# Design review: a minibinder against a bacterial C_GCAxxG_C_C family protein

The target was a C_GCAxxG_C_C family protein from Bacteria.

Target sequence: MNKAECSEQCFLSGFNCAQAVFSTYSGELGLDPELALKIAGSFGGGMGHIGETCGAVTGAIMLIGLKHGKVRVDDTAAKEKTYTLVQEYKRQFVELNGSIRCKELLGYDISVPKEMSAAGEKNLFKTICPKLVRDSSEIVEKLLYLK

Starting binder sequence: SEEEEMERELKRLGLKNLTKVEEYVFVIIFDYNDKKGGKLATLEEAKKVMDNYPNMFDMREVARTLEYFKRVGFIR

Every structure and binding effect described here was predicted by computation, and none was measured.

## 1. V27->R + Y53->P + M56->L

Swapping in V27->R + Y53->P + M56->L was predicted to leave a far weaker binder than the starting design, which remained the incumbent. Binder V27 in helix 2 had rested against target P113 and K114. In helix 3, Y53 had covered target M116, S117, G120 and F125, with M56 also meeting M116 and F125. The mutant had no reliable bound pose. Proline may have disturbed helix 3 while removing a broad contact, but the three effects could not be separated.

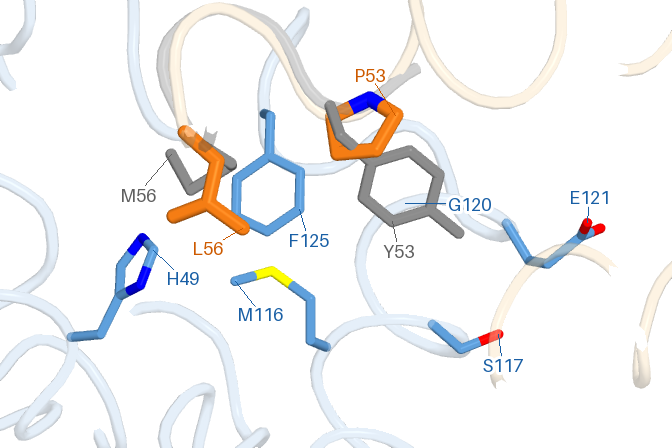
Binder M56->L + Y53->P are laid onto the earlier pose, with old side chains gray, new ones orange, and target residues including H49, M116, S117 and F125 blue. The close-ups each come from a single predicted structure, whose polar contacts are dashed; the discussion ignores those that don't recur across predictions.

## 2. N55->L

Introducing N55->L sharply lowered predicted binding. Binder N55 in helix 3 had nestled against target F11, G14, F15 and N16, hydrogen bonding to the backbone of F11 and F15. The mutant could not be placed with confidence. A bulkier, branched, nonpolar side chain probably fitted poorly against this stretch of exposed backbone.

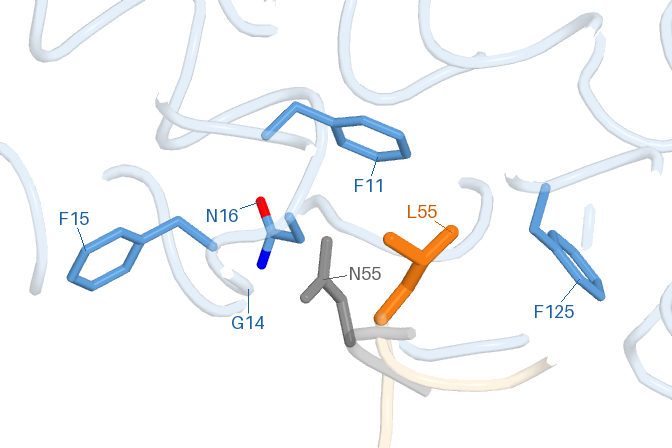
Binder N55->L is shown beside target F11, G14, F15 and N16.

## 3. E23->F + Y24->F + Y53->N

With E23->F + Y24->F + Y53->N, the binder's modelled hold on the target loosened greatly. In helix 2, E23 had touched target P113, while Y24 had lain against P113 and M116 and hydrogen bonded to the backbone of target I110 and S111. Phenylalanine lacked the hydroxyl for those bonds, and asparagine at 53 gave up an aromatic ring. Either loss could have mattered, but no dependable pose emerged.

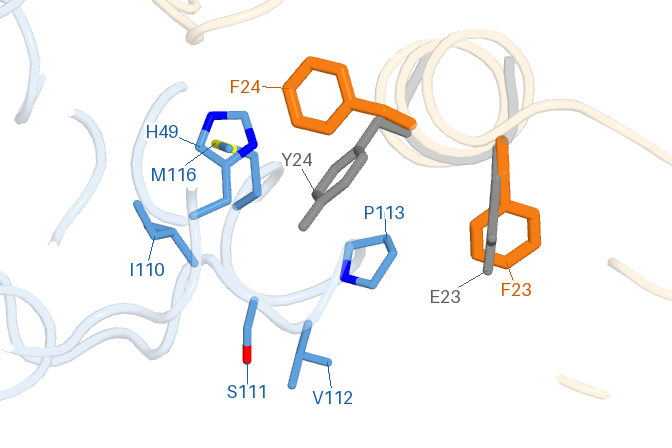
Binder E23->F + Y24->F are laid onto the earlier pose near target I110, S111, P113 and M116.

## 4. Y24->E + D31->E

Versus the incumbent, Y24->E + D31->E was predicted to bind far worse. Binder D31 in helix 2 had formed a salt bridge with target K114 and a hydrogen bond with S117. Glutamate kept the charge but added a methylene, possibly overshooting those partners. At binder position 24, a charge replaced the ring that had covered target P113 and M116. The mutant's placement was too uncertain to reveal new contacts.

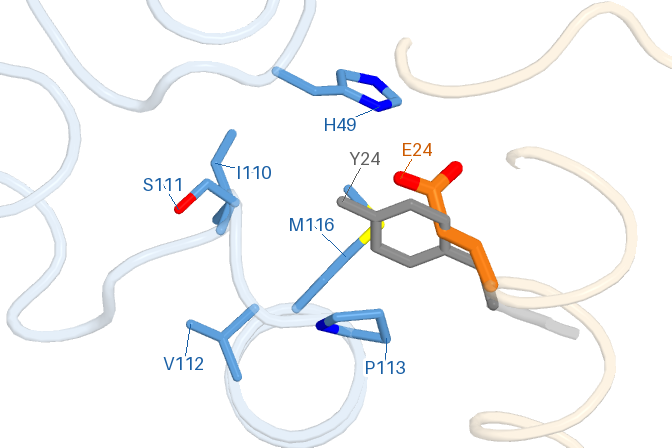
Binder Y24->E is shown with target I110, S111, P113 and M116.

## 5. Y53->V

Swapping in Y53->V alone gave a much weaker predicted binder. The tyrosine had spread across target M116, S117, G120 and F125 and hydrogen bonded to the S117 backbone, whereas the mutant found no convincing pose. Valine was probably too short to cover that surface, had no hydroxyl, and as a β-branched residue was less suited to helix 3.

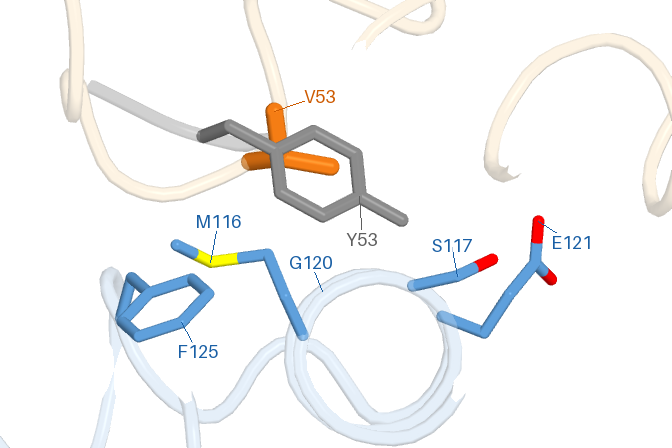
Binder Y53->V is laid onto the earlier pose beside target M116, S117, G120 and F125.

## 6. E2->Y + E23->D + N52->A

Introducing E2->Y + E23->D + N52->A lowered computed binding by a wide margin. Binder E2 in helix 1 had made a salt bridge with target K114, E23 had met target P113, and N52 in helix 3 had leaned on target G120. No trustworthy complex resulted. Removing a charge and shortening two side chains may have cost several peripheral contacts at once.

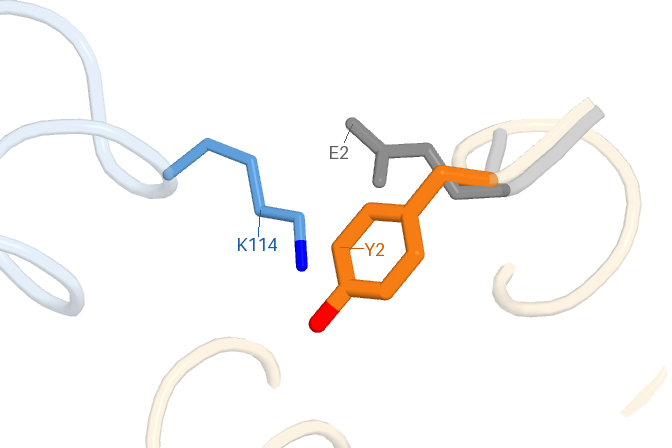
Binder E2->Y is laid onto the earlier pose next to target K114.

## 7. Y24->E

With Y24->E alone, the predicted hold loosened. The pose was again unresolved, but glutamate could neither donate the tyrosine's hydrogen bonds to the target backbone nor offer a ring to nonpolar P113 and M116. The loss was smaller than in mutant 4, suggesting that D31->E had done additional harm there.

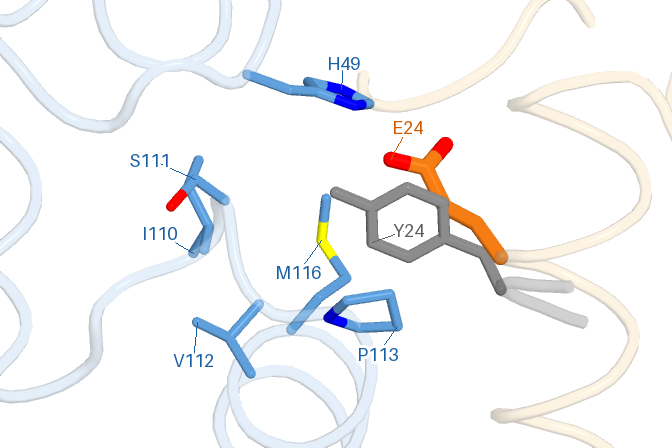
Binder Y24->E is shown near target H49, I110, S111, P113 and M116.

## 8. F57->Y

Against the incumbent, F57->Y was computed to bind far worse. Binder F57, in the loop after helix 3, had sat against target H49 and M116, and the mutant could not be positioned reliably. Since only a hydroxyl was added, the ring's tip likely lay where there was little room or no partner for a polar group.

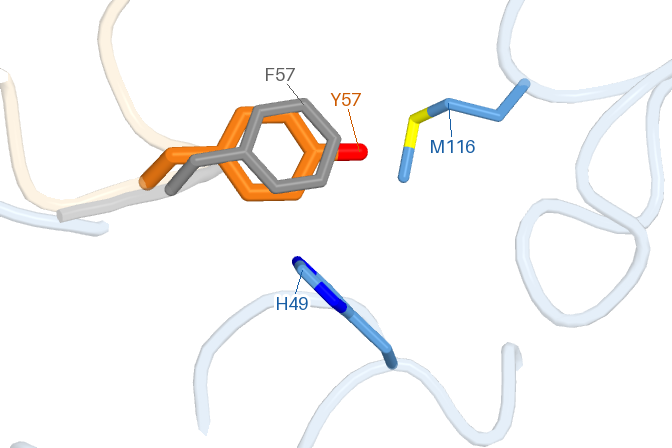
Binder F57->Y is shown with target H49 and M116.

## 9. N33->Q + M56->Q

Swapping in N33->Q + M56->Q left a far weaker binder in the prediction. Binder N33 in helix 2 had made no lasting target contact. M56 had lain against target M116 and F125, with its backbone hydrogen bonded to target H49. With no credible pose for the mutant, the contacts could not show which replacement was responsible.

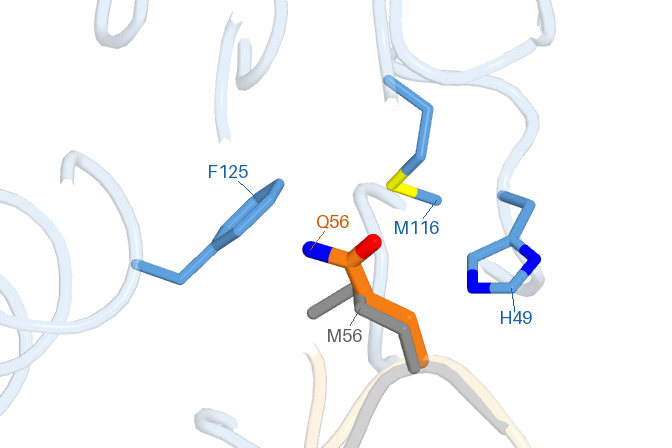
Binder M56->Q is laid onto the earlier pose beside target H49, M116 and F125.

## 10. T65->I

Introducing T65->I raised predicted binding, and this mutant became the incumbent. Binder position 65 in helix 4 had no persistent contact with the target before or after, so contacts did not explain the gain. The more hydrophobic isoleucine may have steadied the binder's own fold.

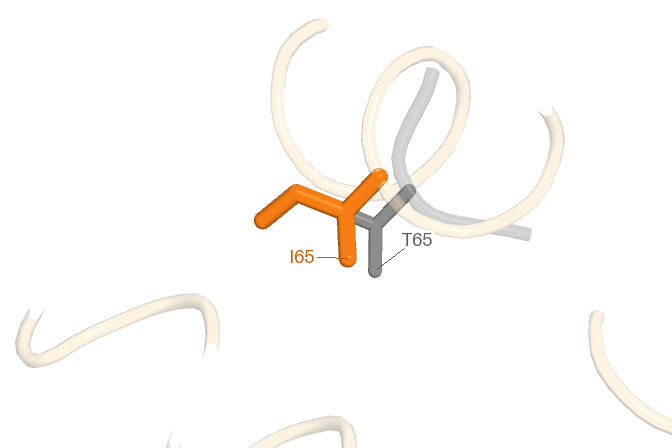
Binder T65->I is shown with no target residue near enough to draw.

## 11. I28->L + D31->N + Y53->F

With I28->L + D31->N + Y53->F, the modelled hold became much looser than the new incumbent's. Leucine reshaped a helix 2 side chain that had touched target S117, asparagine removed the charge paired with target K114, and phenylalanine dropped the hydroxyl that had bonded to the S117 backbone. All three original residues had met target S117, so disruption there was plausible, though no clear pose was available to confirm it.

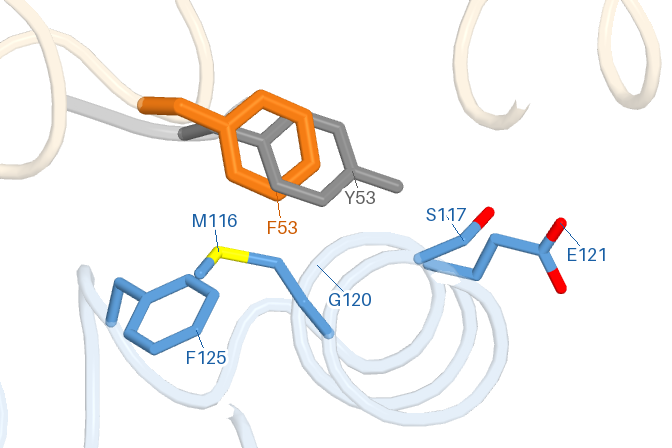
Binder Y53->F is shown with target M116, S117, G120 and F125.

## 12. K20->H + Y24->N + I28->V

Versus the incumbent, K20->H + Y24->N + I28->V, all in helix 2, was expected to bind worse. Binder K20 had only grazed target S111 and P113, and H20 made no stable contact. N24 still reached target M116 but lost P113 and the backbone bonds to I110 and S111. V28 kept target S117 and added M116.

Elsewhere, binder E23 left target P113, F57 left target H49, and M56 traded its backbone bond to H49 for simple contact. Losing the tyrosine was a likely cause, consistent with mutant 7.

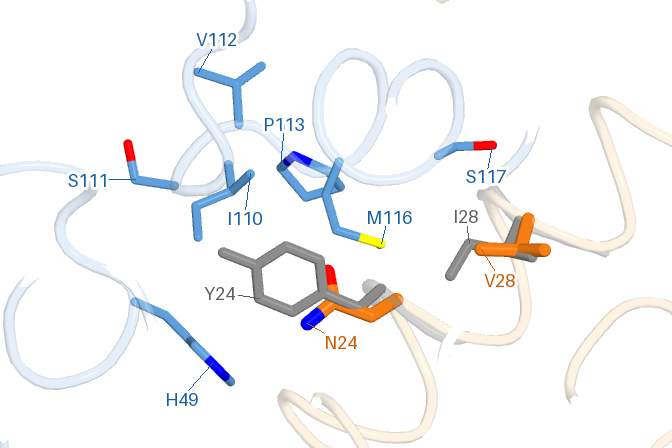
Binder Y24->N + I28->V are shown near target I110, S111, P113, M116 and S117.

## 13. Y53->T + P54->D

Swapping in Y53->T + P54->D produced a weaker predicted binder. T53 only brushed target M116 and F125, where tyrosine had made broad contact. Its helix 3 neighbour P54 had rested on target F125 and K126, whereas D54 met M116 and F125 and hydrogen bonded to target H49.

The helix appeared to have shifted. Binder N52 gained a bond to the target G120 backbone, while D51 and M56 lost their backbone bonds to target K126 and H49, respectively. The new contacts apparently did not repay the losses.

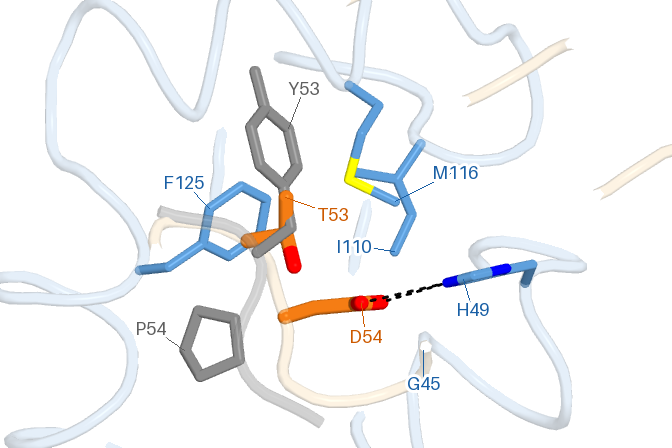
Binder Y53->T + P54->D are shown near target H49, M116 and F125, with the old binder laid onto the new pose.

## 14. E23->S + N55->S

Introducing E23->S + N55->S raised computed binding, and both replacements entered the incumbent. Binder S23 scarcely reached target P113. S55 lay against target F11, G14, F15 and N16 without the asparagine's backbone hydrogen bonds. Binder K35 also stopped packing against target E121, and binder D31 came near that residue's like charge.

These changes did not account for the gain. Together with mutant 2, they suggested that a small polar side chain at 55 mattered more than those particular bonds.

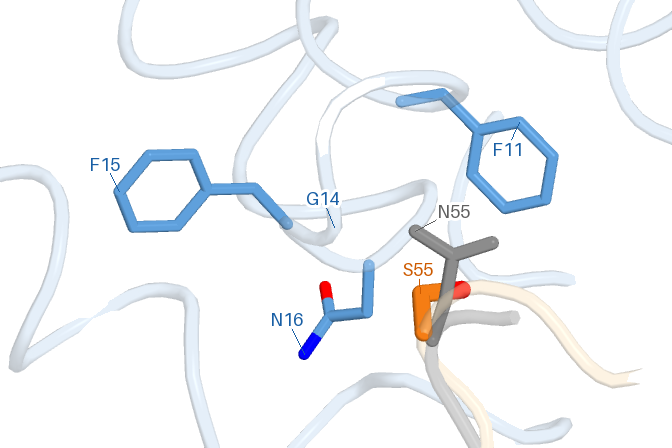
Binder N55->S is shown with target F11, G14, F15 and N16.

## 15. K20->S + S23->E + P54->M

With K20->S + S23->E + P54->M, the predicted hold tightened, and all three were carried forward. Binder position 20 gave up a glancing contact with target G48, and the restored E23 regained target P113. M54 lay against target G14, whereas proline had faced F125 and K126.

Binder Y53 gained a hydrogen bond to the target E121 backbone, and D31 no longer sat near that residue's charge. These gains may have outweighed binder D51 losing its bond to target K126 and S55 losing target G14, but no single replacement could be credited.

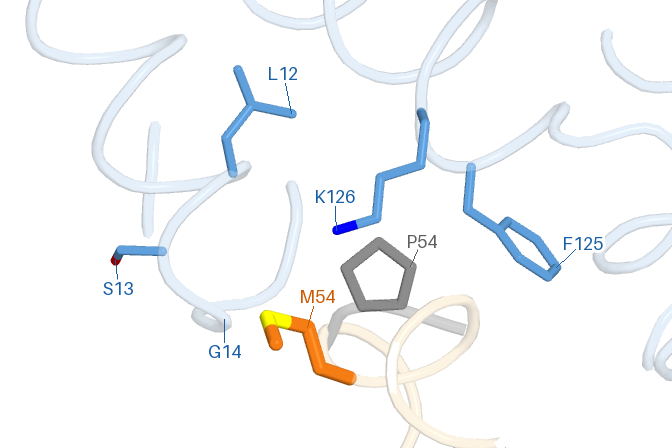
Binder P54->M is shown with target L12, S13, G14, F125 and K126.

## 16. Y53->L + S55->D

Compared with the incumbent, Y53->L + S55->D was predicted to bind far worse. Binder L53 kept target M116, S117 and F125 but lost G120 and the backbone bonds to S117 and E121. D55 left target F11 for F125 and a salt bridge with K126.

In helix 2, binder E23 lost target P113, D31 lost its bond to target S117, and K35 lost its salt bridge with target E121. The new charge pair seemed to come with a poorer fit across the wider interface.

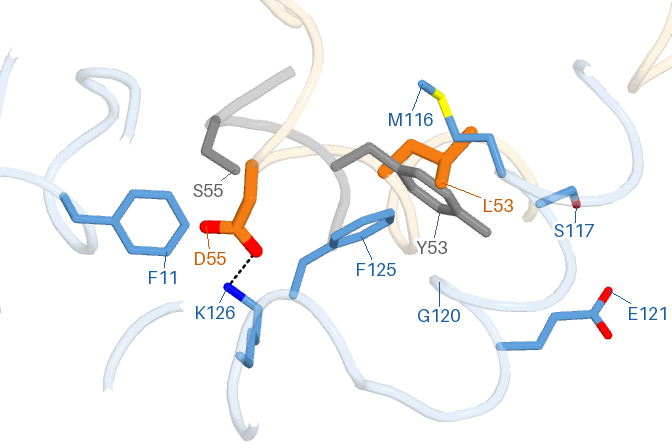
Binder Y53->L + S55->D are shown near target F11, M116, S117, F125 and K126.

## 17. M56->Q

Swapping in M56->Q gave a stronger predicted binder, which became the incumbent. Glutamine kept methionine's contacts with target M116 and F125 and the backbone bond to target H49, and it added a side-chain hydrogen bond to H49. Similar length with a polar tip probably suited this boundary between nonpolar residues and a histidine. The loss in mutant 9 therefore likely reflected N33->Q or the different surrounding sequence.

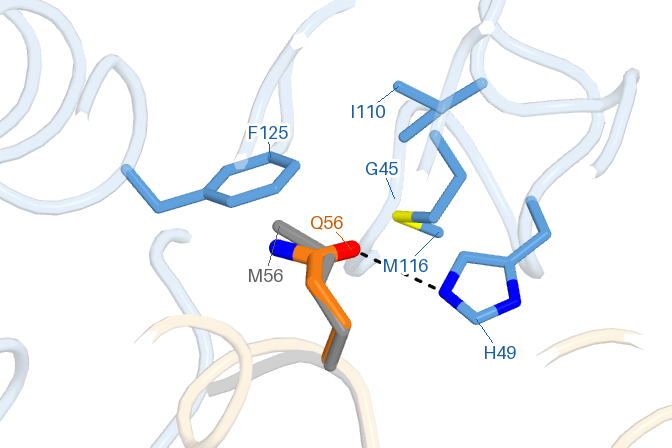
Binder M56->Q is shown with target G45, H49, I110, M116 and F125.

## The final design and what the target wants

Mutant 17 was the best design overall and was predicted to bind far better than the start, with a confidently modelled interface. It carried K20->S + P54->M + N55->S + M56->Q + T65->I.

Final binder sequence: SEEEEMERELKRLGLKNLTSVEEYVFVIIFDYNDKKGGKLATLEEAKKVMDNYMSQFDMREVARILEYFKRVGFIR

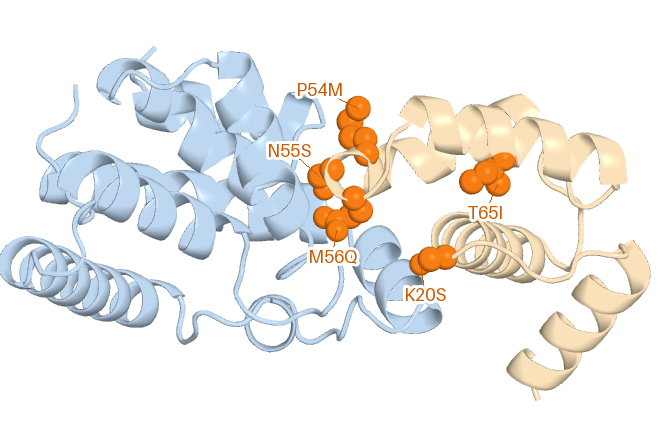
The final complex is shown with the target pale blue, the binder pale orange and side chains that differ from the start as orange spheres.

The predictions favored three binder aromatics around target M116. Y24 and Y53 each combined a ring for packing with a hydroxyl for the target backbone, and every mutant that replaced either fared worse. Position 57 preferred phenylalanine to tyrosine.

In helix 3, they favored a small, neutral, polar residue at 55 beside target F11, and glutamine at 56 to reach target H49. Methionine at 54 and serine at 20 were supported only as part of a group, while isoleucine at 65 helped on its own from outside the interface.

The best design also kept binder E23, V27 and I28 along target P113, K114 and S117, the acids E2 and D31 opposite target K114, and K35 opposite target E121, although none was tested alone. The predictions argued against shrinking either tyrosine, adding a hydroxyl at 57 or placing leucine at 55. Less directly, from combined replacements, they also argued against aspartate at 55 and against altering D31.